Engineer: How does a nanobody grip a surface where oily and aromatic side chains on helices sit beside glutamates and polar loops? The target is a bacterial putative zinc ribbon domain-containing protein.

Target sequence: MEEKICQSCGMNMKSAEDFGTNADGTRNEEYCIYCYQNGTFTRDVTMEEMVETNLEYLDHWNKETGNNFTPDEARPMLREFLSILKRWNKE

Starting nanobody: EVQLVESGGGLVQPGRSLTLSCAASGFRLVWWWMGWYRQAPGKQRELVAAILVSSTNYADSVKGRFTISRDNAKNSIYLQMNSLRPEDTALYYCAAAGQMRGPKLYWGQGTQVTVSS

Here is the predicted structure of the unmutated complex.
């Protein structure tokens, strides 16, 4: 089975509880529980706001991966990454 | 399940070139941060090169000599190592990380590169 990422925020969805829910209560395979519930997105945000939300995890990510990116280095990387996800790339 | 399988290591003379390959399964690597790490005996594991989408990053010690690349159709990354030096001798690992909200590192088994006369 392919490990999936949330097509809104980029979170890895490893366990059943990580997945969002459709309007009929079934599992959504594209979005995580924090982004998508009952068939709708839980927050009305721009892609740039999602970039800033992901930057809050940068220190943790640096420690886990052995990296030392600054927010200024990470921001354009996150922008490029999010722009290819389903929620954001239909522009 | 996520798997990473490295290949291409070996014994080479200084100044020569070598290409490492890493085949990934269990995820689509286009959305993942992918990297090459190396660990010489008695040293800590260090990041050598990384790629996310189109962005690449290199350790200063290899910049200009090593190139990371990705082939999405083969779900693989590569490390082209040119102008090899004895200090490049190490066990080289392919690694994959999820994005910042849930970073989990997956590691390959490693492939040995030895640069020696």
């Amino acid at each position: 089975m392919e490990e999936k990422i949330c097509q809104s925020c980029g979170m890895n969805m490893k366990s059943a509880e990580d997945f969002g829910t459709n309007a009929d209560g079934t599992r959504n395979e594209e979005y995580c529980i924090y982004c998508y519930q009952n068939g709708t997105f839980t927050r009305d945000v721009t892609m740039e706001e999602m970039v800033e939300t992901n930057l809050e995890y940068l220190d943790h990510w640096n420690k886990e991966t052995g990296n030392n990116f600054t927010p200024d280095e990470a921001r354009p990387m996150l922008r490029e990454f999010l722009s290819i996800l389903k929620r954001w790339n239909k522009e | 399940e996520v798997q990473l399988v490295e290949s291409g290591g070996g014994l080479v003379q200084p100044g020569r070139s070598l290409t490492l390959s890493c085949a990934a399964s269990g995820f689509r690597l286009v959305w993942w941060w992918m990297g090459w790490y190396r660990q010489a005996p008695g040293k800590q594991r260090e990041l050598v090169a990384a790629i996310l989408v189109s962005s690449t990053n290199y350790a200063d010690s290899v910049k200009g000599r090593f190139t990371i690349s990705r082939d999405n159709a083969k779900n693989s990354i590569y490390l082209q190592m040119n102008s090899l030096r004895p200090e490049d001798t190490a066990l080289y690992y392919c690694a994959a990380a999820g994005q910042m909200r849930g970073p989990k590192l997956y590691w390959g088994q490693g492939t040995q590169v030895t640069v020696s006369s």

Analyst: Every structure here, and every verdict on binding, is computed rather than measured. Numbering runs sequentially along each chain, without an antibody scheme. Each mutant is compared with the working design, the best nanobody so far.

Engineer: Binder Leu52 rests on target Met77 and Phe81, and Arg101 on target Cys9, Met11, Asn54 and Tyr57. If p.Leu52Val and p.Arg101Phe were made, would binding suffer?

Analyst: Yes, predicted binding suffers. Val52 only grazes target Met77, while Phe101 lies against target Leu58, Trp61, Ala74 and Leu78. Binder Met100 loses its contacts with Leu58 and Trp61, suggesting a rearranged CDR3 loop, though either mutation could be responsible.

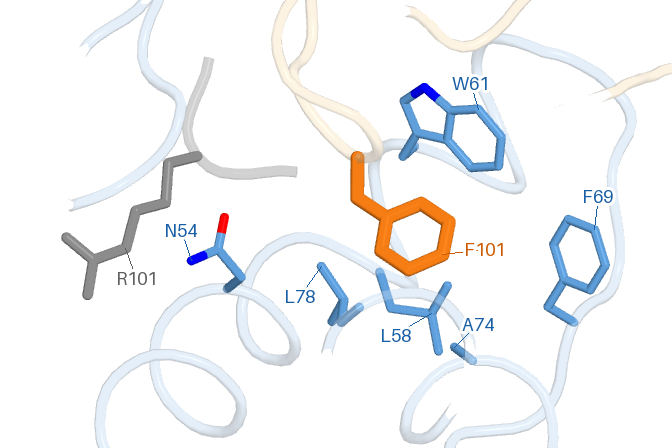
p.Arg101Phe near target Leu58, Trp61 and Leu78, with the old binder overlaid on the new pose (old side chain gray, new orange, target blue). Dashes in these pictures mark polar contacts in a single prediction; the text goes by what most predictions agree on, which may be fewer bonds.

Engineer: Binder Ser54, in CDR2, hydrogen-bonds to target Glu80 through both backbone and side chain. Is p.Ser54Phe a poorer binder?

Analyst: Yes, it is predicted to be far poorer, with no reliable bound arrangement. Phenylalanine has no hydroxyl to offer the carboxylate, which probably matters.

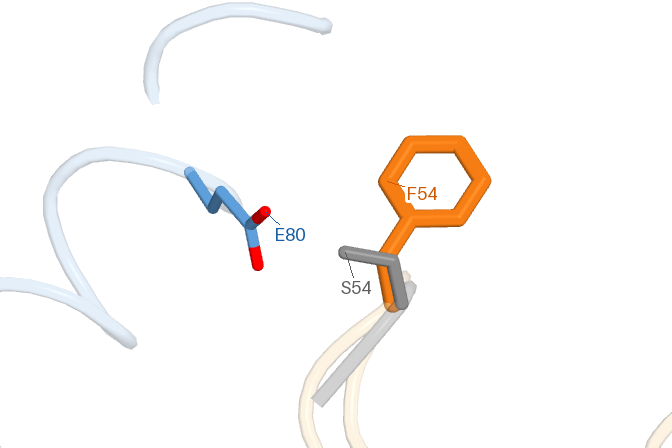
p.Ser54Phe beside target Glu80.

Engineer: Binder Val53 touches target Glu80 and Phe81, the Gly98 backbone bonds to target Trp61, and Arg101 lies by target Met11 and Tyr57. How would you describe the impact of p.Val53Leu, p.Gly98Val and p.Arg101Gly?

Analyst: Strongly negative, the prediction says, and the complex is too uncertain to read. Added bulk at 53 and 98 or the missing arginine could each contribute.

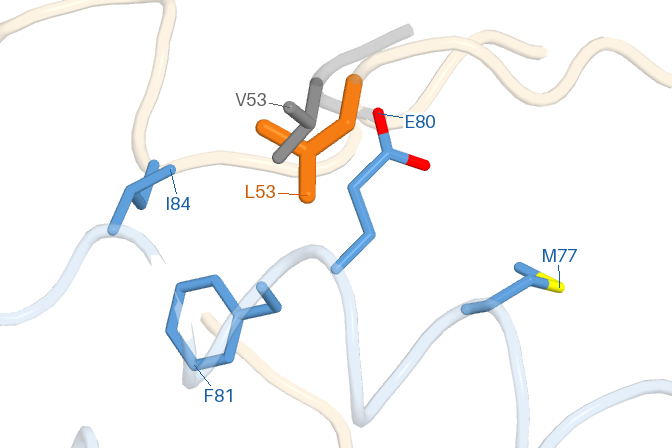
p.Val53Leu among target Met77, Glu80, Phe81 and Ile84.

Engineer: Between those same Gly98 and Arg101 contacts, binder Met100 sits against target Leu58, Trp61 and Leu78. Would binding suffer with p.Gly98Ser, p.Met100Ser and p.Arg101Ile?

Analyst: Yes, it is expected to weaken. Ser98 meets target Asn12 instead of bonding to Trp61, Ser100 touches target Met11, and Ile101 keeps only target Tyr57. The loop may cover this patch less well.

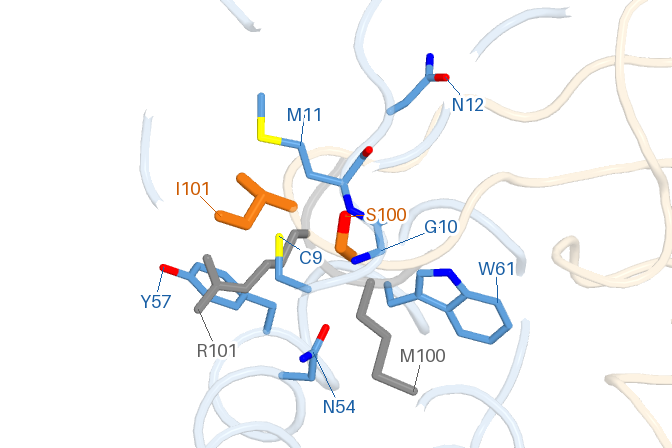
p.Met100Ser and p.Arg101Ile near target Met11, Asn12, Tyr57 and Trp61.

Engineer: Binder Leu52 covers target Met77 and Phe81, Gly98 bonds to target Trp61, and Leu105 touches target Thr65. Do p.Leu52Glu, p.Gly98Ser and p.Leu105Ser make a poorer binder?

Analyst: Yes, a much poorer one as modelled, without a dependable placement. A carboxylate against oily side chains is a plausible cost, but it is not tested alone.

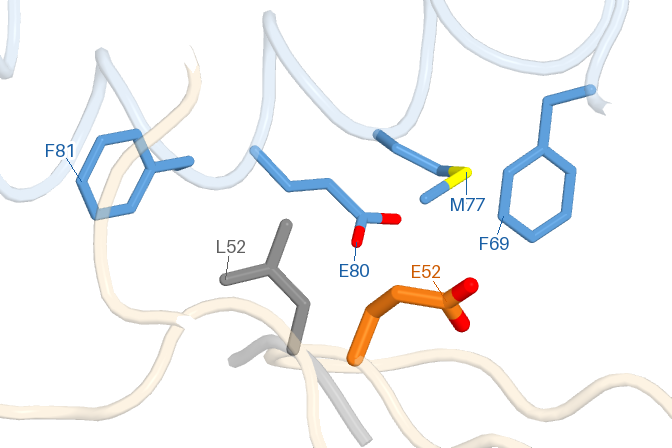
p.Leu52Glu near target Phe69, Met77, Glu80 and Phe81.

Engineer: Binder Trp32, in CDR1, leans on target Glu3, and Leu52 on that same oily patch. What is the impact of p.Trp32Arg with p.Leu52Asp?

Analyst: Very negative in the computation, which yields no trustworthy contacts. Arginine could in principle pair with target Glu3, but losing the ring or burying aspartate may outweigh that.

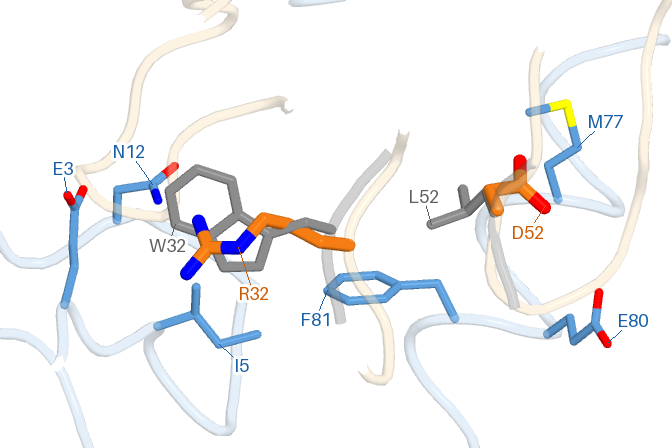
p.Trp32Arg and p.Leu52Asp overlaid on the earlier pose, near target Glu3, Ile5, Met77 and Phe81.

Engineer: Binder Met100 still contacts target Leu58, Trp61 and Leu78. If p.Met100Gly were made, would binding suffer?

Analyst: No, predicted binding actually improves greatly, and this becomes the working design. Gly100 merely brushes target Asn54 and Tyr57. Elsewhere, binder Val2 reaches target Glu3, Trp32 reaches target Ile5, and the Gly98 backbone bonds to target Asn12, although Ser54 loses its backbone bond to target Glu80. Less bulk or greater backbone freedom probably lets the loop settle better.

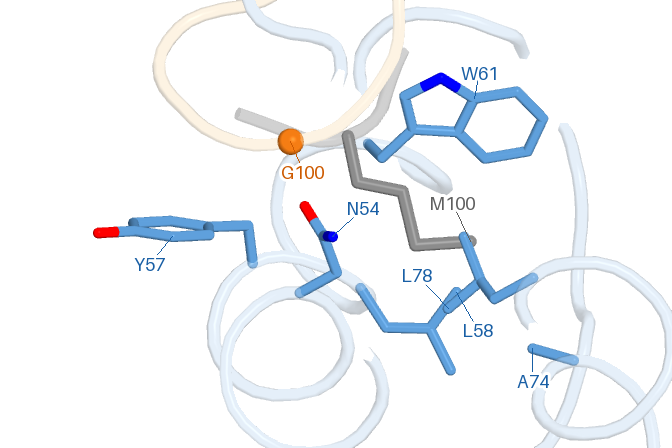
p.Met100Gly among target Asn54, Tyr57, Leu58, Trp61 and Leu78.

Engineer: Binder Val30 skims target Ile84, and Trp33 lies on target Trp61 and Thr65. Is the mutant with p.Val30Lys and p.Trp33Tyr a poorer binder?

Analyst: No, it is a better one by prediction, and both mutations carry forward. Lys30 still hardly reaches Ile84. Tyr33 keeps the packing and hydrogen-bonds to target Asn67, as binder Asn57 now does too, while Ser54 regains its backbone bond. A ring with a hydroxyl seems suited to this partly polar patch, though credit belongs to the pair.

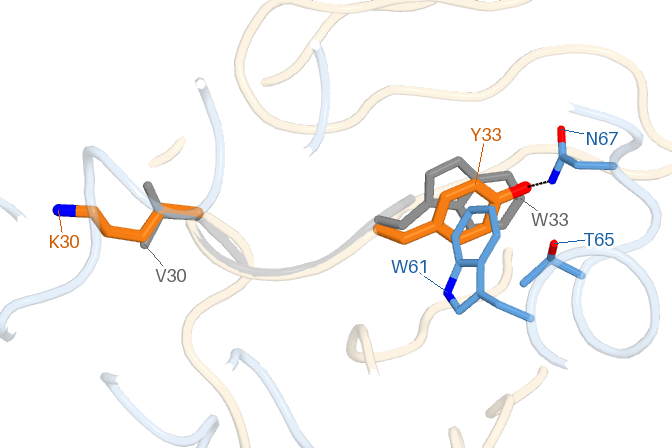
p.Trp33Tyr and p.Val30Lys, with target Trp61, Thr65 and Asn67.

Engineer: Binder Asn57 bonds to target Asn67 and touches Phe69. How would you describe the impact of p.Asn57Phe?

Analyst: Negative, according to the model. Phe57 keeps target Phe69 but loses the Asn67 bond, and binder Ser54 again loses its backbone bond. The amide apparently supplies something that a phenyl ring cannot.

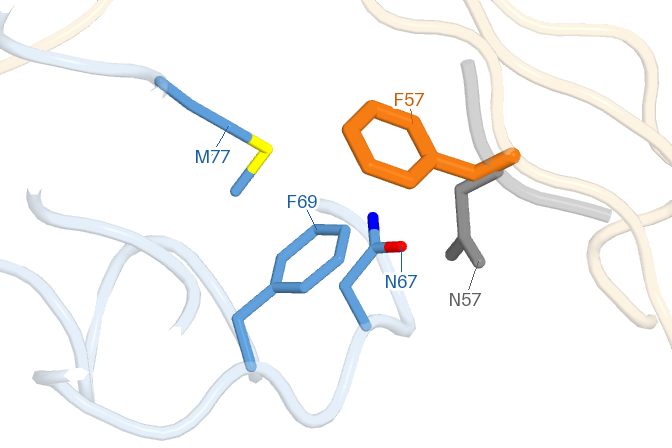
p.Asn57Phe beside target Asn67, Phe69 and Met77.

Engineer: Binder Trp32 spans target Glu3 and Ile5. Would binding suffer with p.Trp32Tyr?

Analyst: Yes, computed binding drops. Tyr32 retains only Ile5, and the backbone bond between binder Gln99 and target Met11 disappears. The broader indole probably bridges this site better.

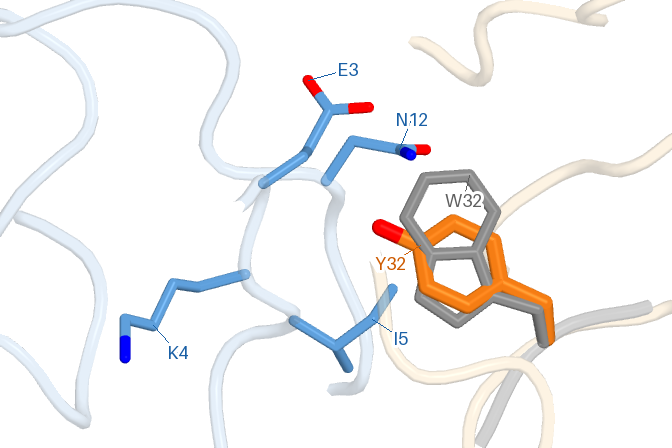
p.Trp32Tyr near target Glu3, Ile5 and Asn12.

Engineer: Binder Gly26 pairs backbone to backbone with target Glu3, Tyr106 touches and hydrogen-bonds to that glutamate, and Leu29 has no steady partner. Do p.Gly26Tyr, p.Leu29Ile and p.Tyr106Arg give a poorer binder?

Analyst: No, a better one is predicted, and all three join the working design. Tyr26 keeps the backbone bond and Ile29 still lacks a partner. Arg106 forms a salt bridge with Glu3, though it also lies against the like-charged target Lys14. Binder Leu105 gains a backbone bond to target Glu64, while Arg28 loses a salt bridge to target Glu2 and Ser55 a hydrogen bond to target Glu80. The new charge pair may help, but no mutant isolates it.

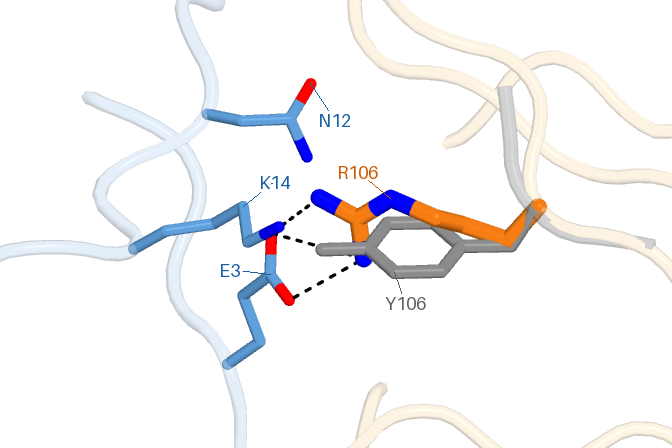
p.Tyr106Arg with target Glu3, Asn12 and Lys14.

Engineer: Binder Ser55 now rests on target Met77. What impact does p.Ser55Tyr have?

Analyst: A negligible one in the prediction, so serine stays. Tyr55 spreads over target Pro76, Met77 and Glu80, but wider contact brings no evident benefit.

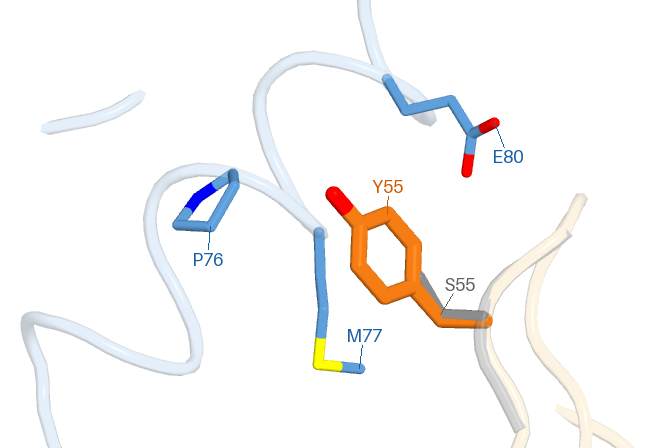
p.Ser55Tyr beside target Pro76, Met77 and Glu80.

Engineer: Binder Trp31 contacts target Ile5, Gln7, Ile84 and Leu85. If p.Trp31Tyr were made, would binding suffer?

Analyst: No, it is expected to hold steady, and tryptophan is retained. Tyr31 gives up Gln7 but keeps the hydrophobic partners, which presumably matter more.

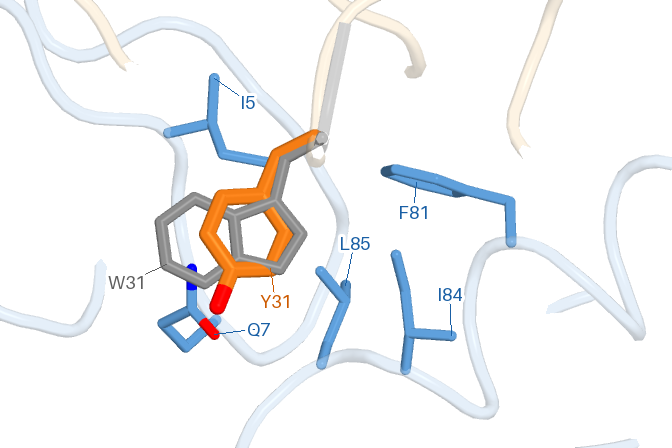
p.Trp31Tyr among target Ile5, Gln7, Ile84 and Leu85.

Engineer: Back at binder Ser55, against target Met77, is p.Ser55His a poorer binder?

Analyst: No, it is modelled as equivalent and is not carried forward. His55 keeps Met77 and adds packing and a hydrogen bond with target Glu80. That bond may only repay the cost of displacing water.

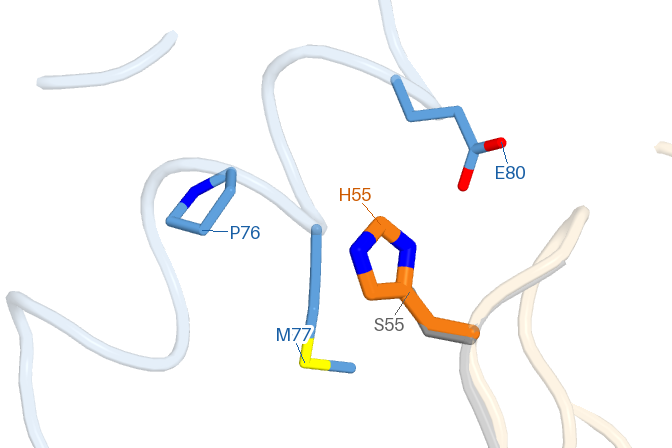
p.Ser55His beside target Pro76, Met77 and Glu80.

Engineer: Binder Trp32 covers target Glu3 and Ile5, Tyr33 meets target Trp61, Thr65 and Asn67, and Val53 touches target Glu80 and Phe81. How would you describe p.Trp32Ser, p.Tyr33Asn and p.Val53Leu together?

Analyst: Severely negative for predicted binding, with no convincing fit to the target. Removing neighbouring rings probably strips away much packing, although the leucine may also contribute.

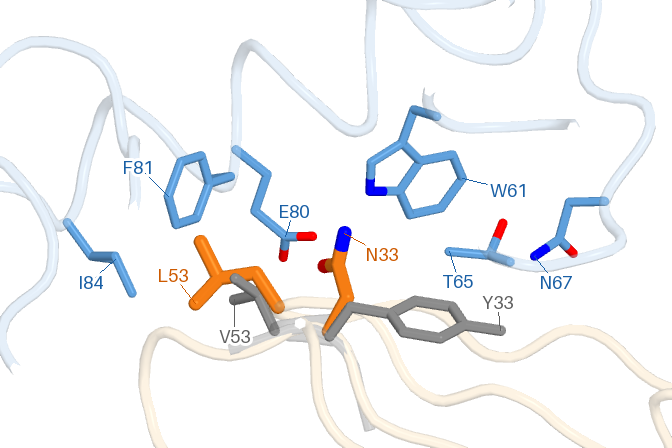
p.Tyr33Asn and p.Val53Leu overlaid on the earlier pose, near target Trp61, Asn67, Glu80 and Phe81.

Engineer: Binder Ser54 bonds to target Glu80, Ala97 just reaches target Asn12, and Arg101 lies along target Met11, Tyr34 and Tyr57, hydrogen-bonding to the last. If p.Ser54His, p.Ala97Thr and p.Arg101Trp were made, would binding suffer?

Analyst: No, predicted binding holds steady, so the working design is unchanged. His54 touches Glu80 and keeps a side-chain hydrogen bond to it, which may explain why this ring is tolerated where phenylalanine is not. Thr97 skims target Asn12, Trp61 and Thr65, and Trp101 rests on Tyr57 alone. New bonds from binder Trp31 to the target Ile84 backbone, and from the binder Gly100 backbone to target Asn54, may offset the losses.

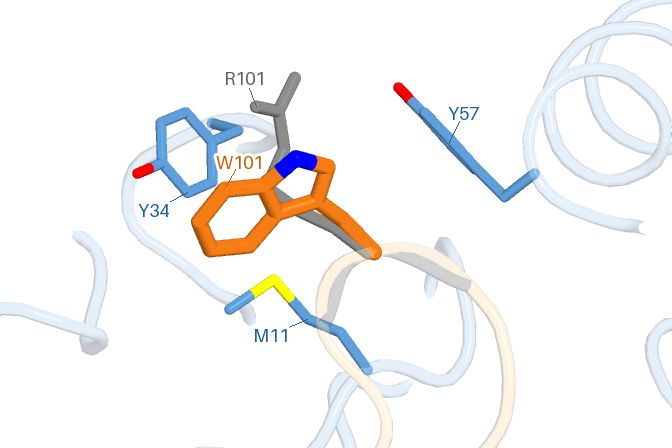
p.Arg101Trp near target Met11, Tyr34 and Tyr57.

Engineer: Binder Lys30 grazes target Ile84, Trp32 sits on target Glu3 and Ile5, and Tyr33 engages target Trp61, Thr65 and Asn67. Do p.Lys30Phe, p.Trp32Ser and p.Tyr33His make a poorer binder?

Analyst: Yes, a far poorer one as computed, and the bound geometry is uncertain. Losing Trp32 is a reasonable suspect, since even tyrosine falls short there, but the effects cannot be separated.

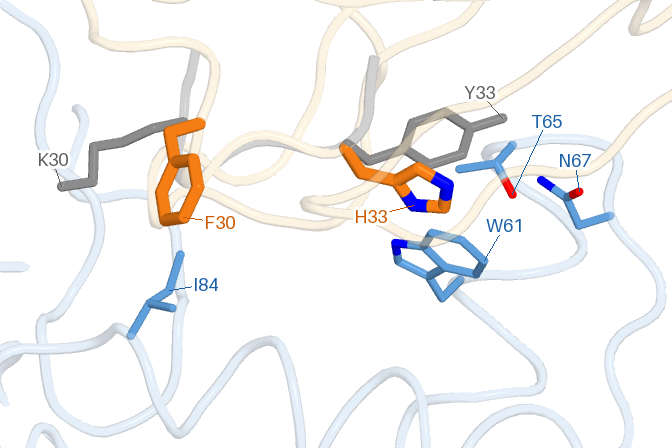
p.Tyr33His and p.Lys30Phe overlaid on the earlier pose, near target Trp61, Thr65, Asn67 and Ile84.

Engineer: Binder Tyr26 shares a backbone bond with target Glu3, Leu52 touches target Phe81, and Val53 meets target Glu80 and Phe81. What is the impact of p.Tyr26Asp, p.Leu52Ile and p.Val53Phe?

Analyst: Sharply negative, by prediction. Asp26 loses the backbone bond and only brushes target Glu2 and Glu3, which may repel it. Ile52 trades Phe81 for target Phe69, while Phe53 keeps valine's partners but could crowd them. Binder Gln99 gains a hydrogen bond to target Trp61, apparently too little to compensate. No single mutation can be blamed.

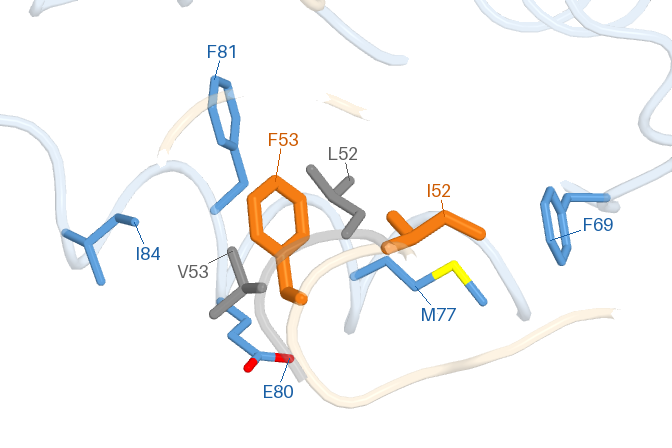
p.Val53Phe and p.Leu52Ile among target Phe69, Met77, Glu80 and Phe81.

Engineer: Binder Trp31 still reaches target Ile5, Gln7, Ile84 and Leu85. Would binding suffer with p.Trp31Leu?

Analyst: No, modelled binding is about the same, and tryptophan stays. Leu31 keeps only Ile84 and Leu85, and binder Leu52 loses its contact with target Phe81. Covering that hydrophobic pair seems sufficient at 31, even without a ring.

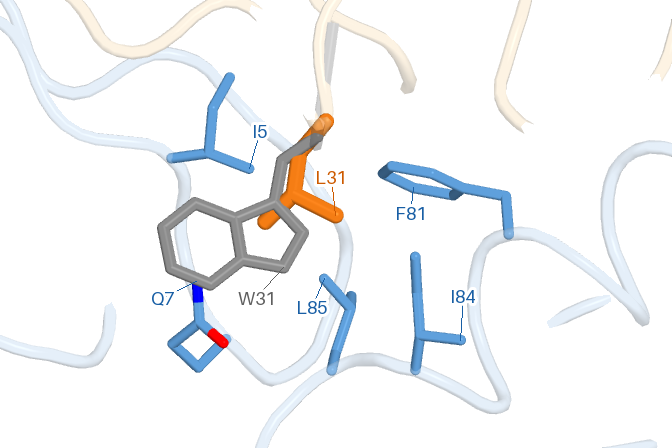
p.Trp31Leu near target Ile5, Gln7, Ile84 and Leu85.

Engineer: Which design ranks highest overall?

Analyst: The one carrying p.Gly26Tyr, p.Leu29Ile, p.Val30Lys, p.Trp33Tyr, p.Met100Gly and p.Tyr106Arg. It is predicted to bind far better than the starting nanobody, with a confidently modelled interface.

Final nanobody: EVQLVESGGGLVQPGRSLTLSCAASYFRIKWWYMGWYRQAPGKQRELVAAILVSSTNYADSVKGRFTISRDNAKNSIYLQMNSLRPEDTALYYCAAAGQGRGPKLRWGQGTQVTVSS

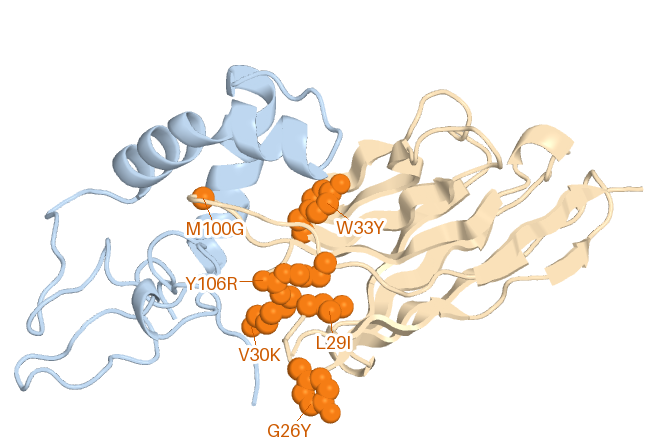
The whole final complex, with the target pale blue, the binder pale orange and the side chains that differ from the start as orange spheres.

Engineer: So what does this target want from a binder?

Analyst: In CDR1, the predictions favor tryptophan at 32, across target Glu3 and Ile5, and tyrosine at 33, against target Trp61 and bonded to Asn67. Position 31 accepts tryptophan, tyrosine or leucine over target Ile84 and Leu85. In CDR2, they favor leucine at 52 and valine at 53 against target Phe81, a hydrogen-bond donor at 54 for target Glu80, and asparagine at 57, while 55 is permissive. In CDR3, glycine at 100 has the clearest support, alongside backbone bonds from binder Gly98 and Gln99. Arg101 reaches target Tyr57 and Arg106 pairs with target Glu3, although the evidence for both, as for 33, 52, 53 and 98, comes from combined mutations.

The predictions argue against methionine at 100, phenylalanine at 54 or 57, and shrinking Trp32. Less directly, they also disfavor acidic side chains at 26 or 52 and extra bulk at 53 or 98.